Designing a minibinder against a bacterial globin

The target is a bacterial globin with this sequence: MQFNITKGVFEERPAVKTPNKRFLEVVGEEGMRNLISAHYDILVESEIKELFPPKGPALEMAKKHSADFFIQICGGPKYFNESRGAPMMFVRHQPFRITPEAREVWLKSYIPILEKIEIEEELMISFWNYLDIFSIWMINTPSEN

The starting binder is a helical protein of 63 residues: SEEEDESAFEFLVSVLEFRLGISVDEKKLKKYLKEEYGFSKESIYKLSNKDMLAIEKFILENQ

In silico complex, binder last:
């Protein structure tokens, strides 16, 4: 399977289609949590590690929160909604700076993980297309070049 | 449809949570969107960069 990357630039926000619900049905909740955890483990050692919590309890909270989201958007239980409003969430005063280059690192870091998953190509394409477009929306800073 | 509107909203919440690095109060945000921009997939996908910055400011000021 080819993992195509749409050109992402600051100021573009294309519409997205949610992943096929069958993706989660095949991968399972545990499979999804393992997939997201593996992605974070790559990210915290990457060029964009500054966008993520350091190894430890904060990183494990981020992994759980992100996995809850992907489980929900793939049609699973609404864990993401249920964790909303937790009083001990991190406090921030400004957004992260996310460039097109940062998006590429984030997106490409999924490829070695996804290549190992045994699943129908159509289902993987639906999940990948979601990641591709979602990551374009993450861009909030122009390229540094 | 309401299902498509909710799906677009959940997508927006996830984008905002990633860009901000904090959890978003969906109830407060939904109310804010209904008052300022409209609550539909069409309204969400038409949000400008200026609109996104205003929404982020709202979230940061109301955490």
């Amino acid at each position: 399977m080819q993992f195509n990357i749409t050109k992402g630039v600051f100021e573009e926000r294309p519409a997205v289609k949610t992943p096929n619900k069958r993706f989660l049905e095949v991968v399972g909740e545990e499979g999804m949590r393992n997939l997201i955890s593996a992605h974070y483990d790559i990210l915290v050692e990457s060029e964009i590690k500054e966008l993520f919590p350091p190894k430890g309890p904060a990183l494990e909270m981020a992994k759980k929160h992100s996995a809850d989201f992907f489980i929900q958007i793939c049609g699973g239980p609404k864990y993401f909604n249920e964790s909303r409003g937790a009083p001990m969430m991190f406090v921030r005063h400004q957004p992260f700076r996310i460039t097109p280059e940062a998006r590429e690192v984030w997106l490409k870091s999924y490829i070695p993980i996804l290549e190992k998953i045994e699943i129908e190509e159509e289902l993987m394409i639906s999940f990948w297309n979601y990641l591709d477009i979602f990551s374009i929306w993450m861009i909030n800073t122009p390229s540094e070049n | 449809s309401e299902e498509e509107d909710e799906s677009a909203f959940e997508f927006l919440v996830s984008v905002l949570e990633f860009r901000l690095g904090i959890s978003v109060d969906e109830k407060k945000l939904k109310k804010y969107l209904k008052e300022e921009y409209g609550f539909s997939k069409e309204s969400i996908y038409k949000l400008s960069n200026k609109d996104m910055l205003a929404i982020e400011k709202f979230i940061l000021e109301n955490q």

The site on the target combines hydrophobic helix residues, including F69, F80, F134, W137 and M138, with loops bearing R13, R84 and the stretch from V91 to F96. The binder lays its first helix across this surface, with further contacts from its other helices and loops. All structures and outcomes here are a model's predictions, plausible but untested by experiment. Each variant is compared with the working design, the best one so far.

What does E17->W do in the binder's first helix? The variant is predicted to bind more weakly. Glutamate hydrogen-bonds to the target's H65, whereas tryptophan rests against H65 and F80. The added surface apparently does not repay the lost polar bond.

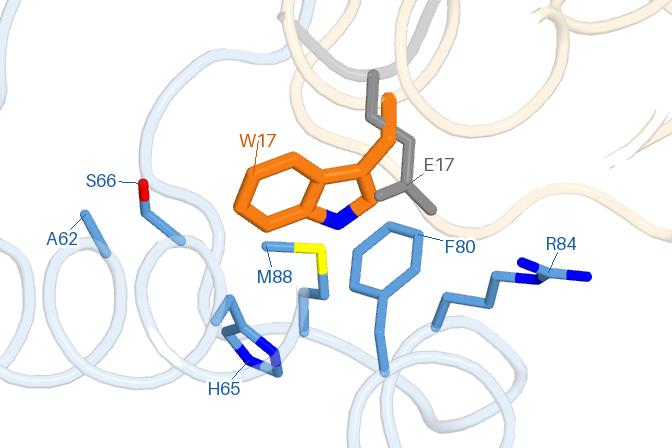
E17->W near target H65 and F80, with the old side chain gray, the new one orange and target residues blue. The close-ups each come from a single predicted structure, whose polar contacts are dashed; the text goes by what most predictions agree on, which may be fewer bonds.

How does V24->Y, in the loop after that helix, fare? Predicted binding is weaker. Valine only grazes the target's R84, and tyrosine finds no lasting partner. Farther away, binder Q63 loses its hold on target V91 and R92, so the cost may be indirect.

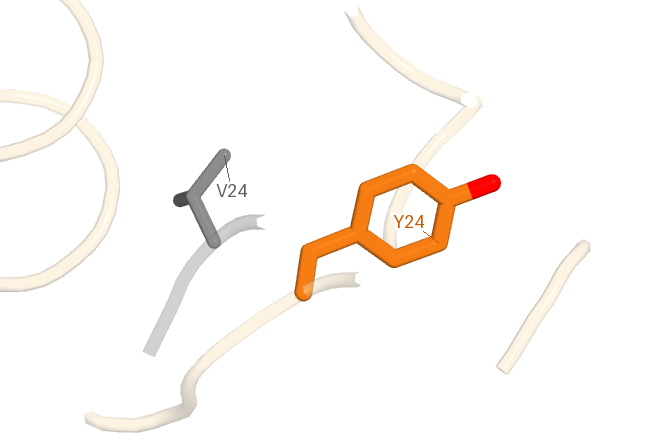
V24->Y, with no target residue near enough to draw.

What follows from F18->L in the first helix? This variant is predicted to bind much more weakly. Phenylalanine sits among the target's F52, I98, W106 and M138, while leucine meets only F134 and M138. Its shorter, branched side chain probably cannot reach far enough into this hydrophobic pocket.

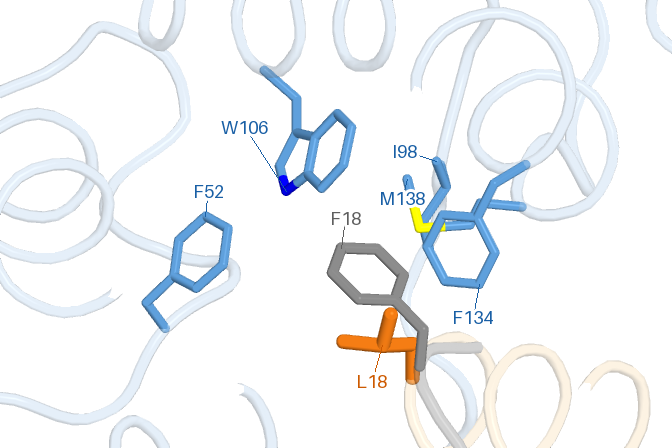
F18->L among target F52, I98, W106, F134 and M138.

And L20->E, at the end of the same helix? The model predicts weaker binding. Leucine lies against the target's P95 while its backbone hydrogen-bonds to R92. Glutamate keeps neither interaction, and the binder shifts. A charge seems a poor partner for the nonpolar proline ring.

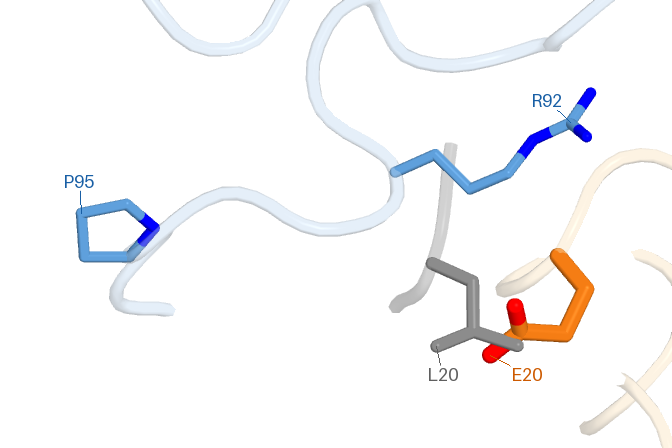
L20->E beside target R92 and P95.

What happens with V15->K, also in the first helix? Binding is predicted to be far weaker. Valine nestles against the target's F134 and W137, but with lysine the model cannot place the binder reliably. Burying a long, charged side chain against those rings is the likely difficulty.

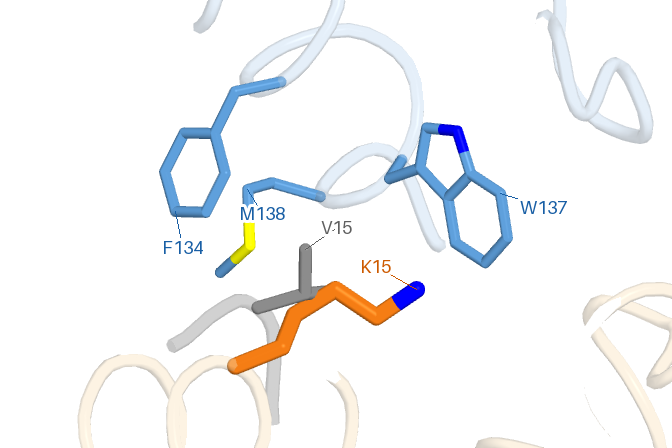
V15->K by target F134, W137 and M138.

What is the effect of Q63->V at the binder's C-terminus? It is predicted to bind more weakly. Glutamine touches the target's V91 and hydrogen-bonds to the backbone of R92. Valine, shorter and without a polar tip, makes no stable contact, which presumably frees this end of the binder.

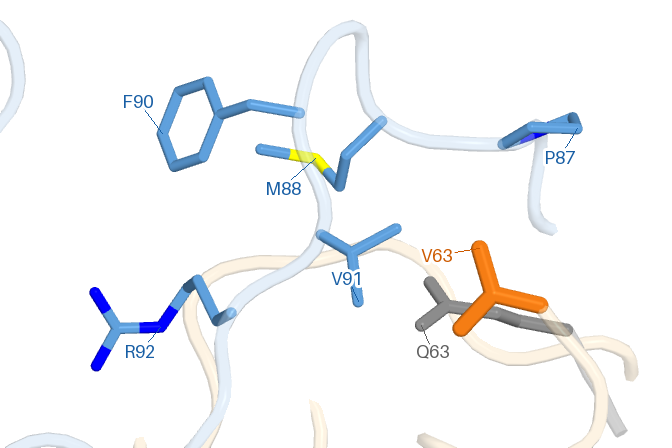
Q63->V near target M88, V91 and R92.

How does S7->E, early in the first helix, compare? This variant is predicted to bind more tightly. Serine merely brushes the target's T18, whereas glutamate forms a salt bridge with K21 and lies against I73. Both length and charge plausibly help, and E7 joins the working design.

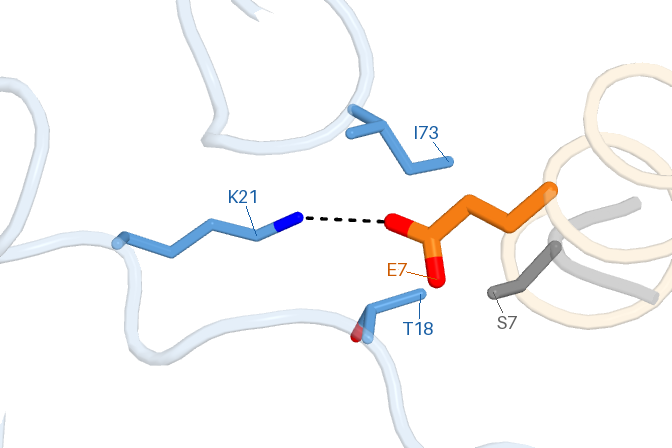
S7->E with target T18, K21 and I73.

What about E26->R in the binder's second helix? Much weaker binding is predicted. Glutamate forms a salt bridge with the target's R84, while arginine only skims N81. The swap replaces attraction with likely repulsion, and the bridge from binder E7 to target K21 disappears too.

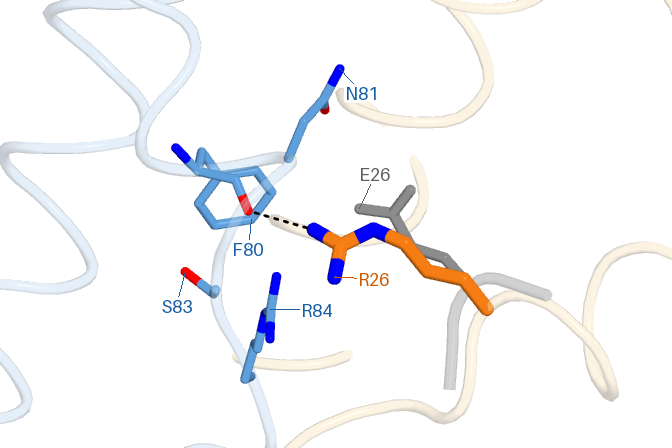
E26->R near target N81 and R84.

What comes of L53->E in the fourth helix? The variant is expected to bind more weakly. Neither side chain keeps in touch with the target, so direct contacts do not explain this. Binder M52 and L60 each lose a contact, perhaps because the helix is less well supported.

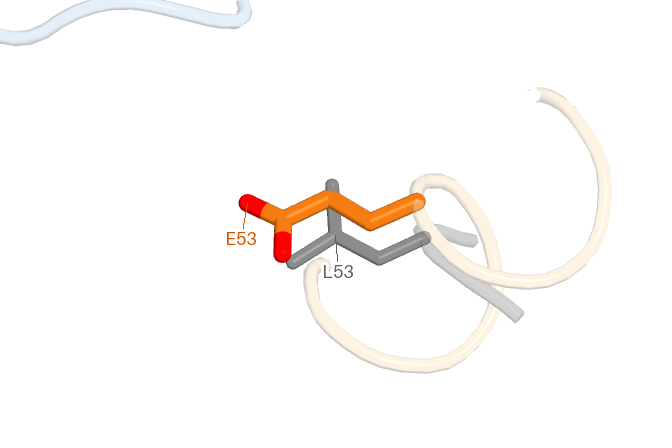
L53->E, with no target residue within drawing range.

Back in the first helix, what does E10->G do? Predicted binding becomes far weaker. In the working design, glutamate lightly touches the target's F69, Q72, F80, N81 and R84, while glycine only grazes the two phenylalanines. Glycine also tends to destabilize helices, which might explain why binder E7 loses its salt bridge.

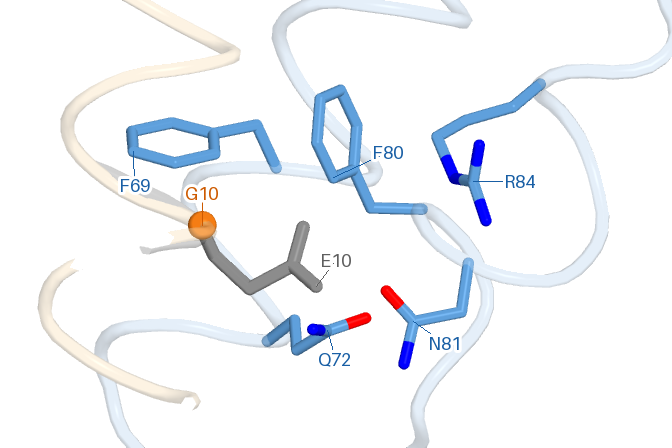
E10->G among target F69, Q72, F80, N81 and R84.

How does E56->D in the fourth helix turn out? The model predicts tighter binding. Both acids make only glancing contact with the target's P95, leaving the cause unclear. Elsewhere, binder R19 gains a hydrogen bond to the backbone of target I139, binder N49 meets target F10, and binder F18 trades target F52 and W106 for F134. The working design now carries E7 and D56.

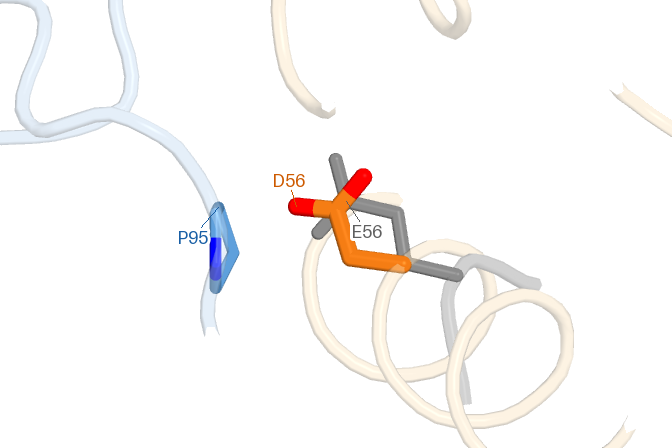
E56->D next to target P95.

What does V15->A bring in the first helix? It is predicted to bind much more weakly. Alanine still touches the target's F134 and W137, but the binder moves and its E10 loses hydrogen bonds to target Q72 and N81. Together with the lysine result, this suggests that valine's nonpolar bulk seats the helix.

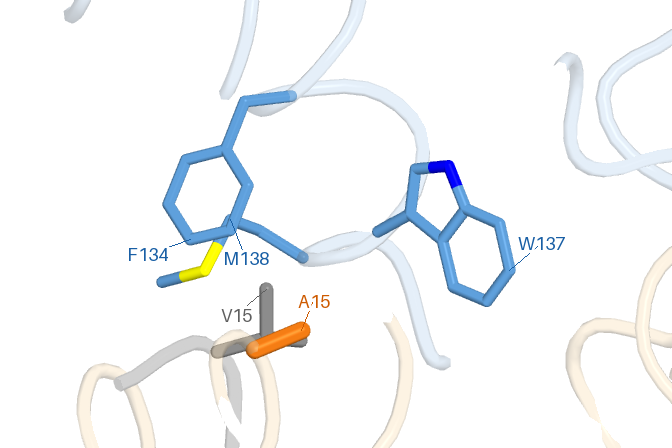
V15->A against target F134, W137 and M138.

What happens with F18->M in that helix? This variant is predicted to bind much more tightly. In the working design, phenylalanine contacts the target's Y40, F134 and M138. Methionine keeps the latter two and meets F52 in place of Y40. Longer than leucine and more flexible than phenylalanine, it may fit the pocket better than either. M18 is carried forward with E7 and D56.

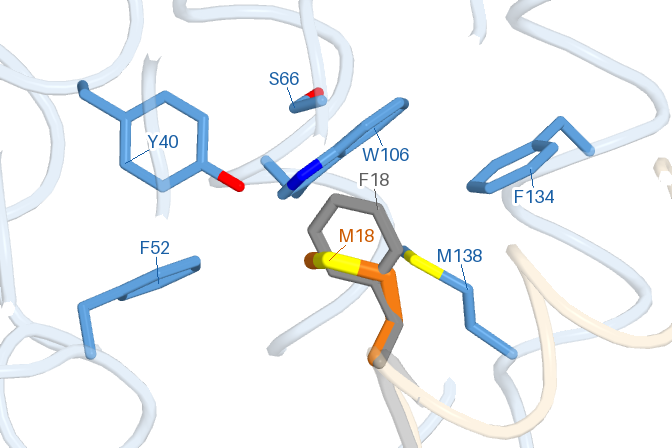
F18->M among target Y40, F52, F134 and M138.

And the neighbouring swap, E17->K? Far weaker binding is predicted. Lysine gives up the hydrogen bond to the target's H65 and leans on F80, and the binder shifts, losing contacts at its E7 and E10. As with tryptophan, touching F80 seems no substitute for bonding to H65.

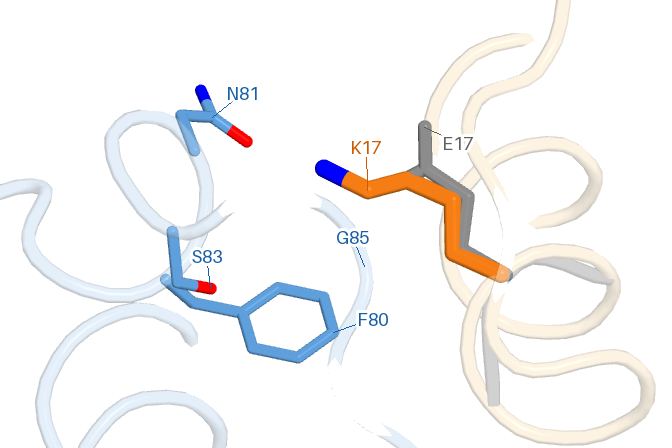
E17->K near target F80 and N81, with the old binder laid onto the new pose.

How does E26->D in the second helix fare? The variant is predicted to bind much more weakly. Aspartate retains the salt bridge to the target's R84, so the contacts do not account for the drop. Its shorter reach or poorer helix-forming tendency may matter, and charge alone appears insufficient.

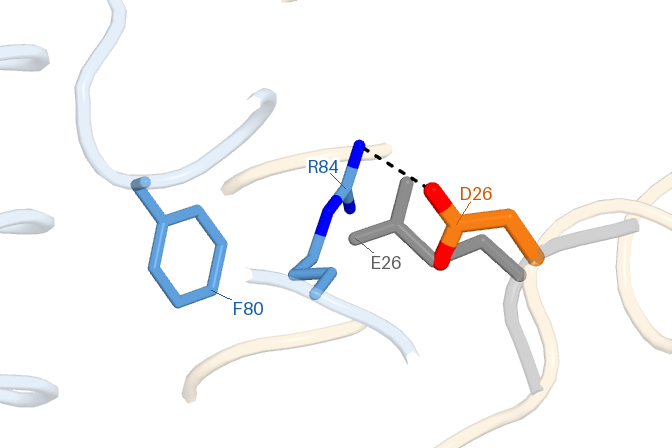
E26->D beside target F80 and R84.

What is the result of L20->M at the end of the first helix? Predicted binding is weaker. Methionine preserves both the contact with the target's P95 and the backbone hydrogen bond to R92. With no clear local loss, one can only guess that leucine's branched shape fits more snugly.

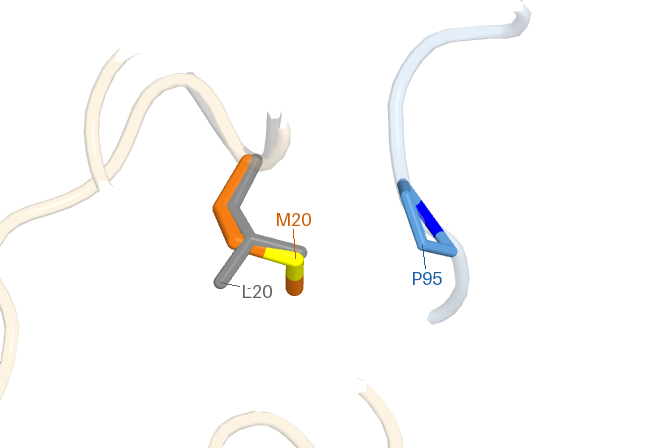
L20->M against target P95.

What does L20->H do at the same position? It is predicted to bind far more weakly. Histidine still meets the target's P95, but the backbone bond to R92 is gone, as is the contact of binder M18 with target F52. A rigid, polar ring may unsettle this end of the helix.

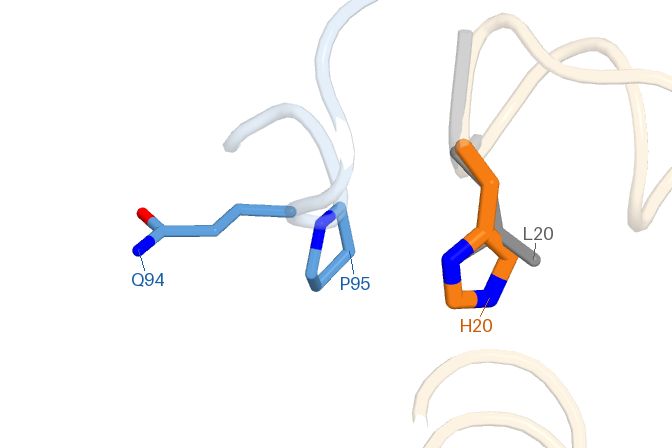
L20->H by target Q94 and P95.

The best design overall combines S7->E, F18->M and E56->D. It is predicted to bind much more tightly than the start, with a confidently modelled interface. Its sequence is: SEEEDEEAFEFLVSVLEMRLGISVDEKKLKKYLKEEYGFSKESIYKLSNKDMLAIDKFILENQ

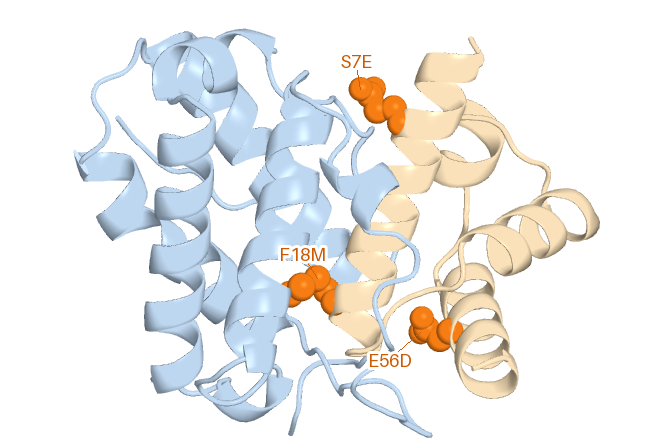
The final complex, with the target pale blue, the binder pale orange and side chains that differ from the start as orange spheres.

For this target, the predictions favor a hydrophobic core along the binder's first helix: valine at 15 against target F134 and W137, flexible methionine at 18 reaching target F52 and M138, and leucine at 20 on target P95. Binder F11 and R19 also make extensive contacts, though neither is varied here.

Around that core, they favor polar side chains of suitable length: glutamates at binder positions 7, 10, 17 and 26, facing target K21, Q72, H65 and R84 respectively, and glutamine at 63 for the backbone of target R92. Aspartate is preferred to glutamate at binder position 56, for no evident reason. The predictions argue against charge at binder positions 15 and 20, shrinking 15, leucine at 18, glycine at 10, replacing the glutamate at 17 or 26, and assuming that V24 and L53 can be swapped freely because they make little contact with the target.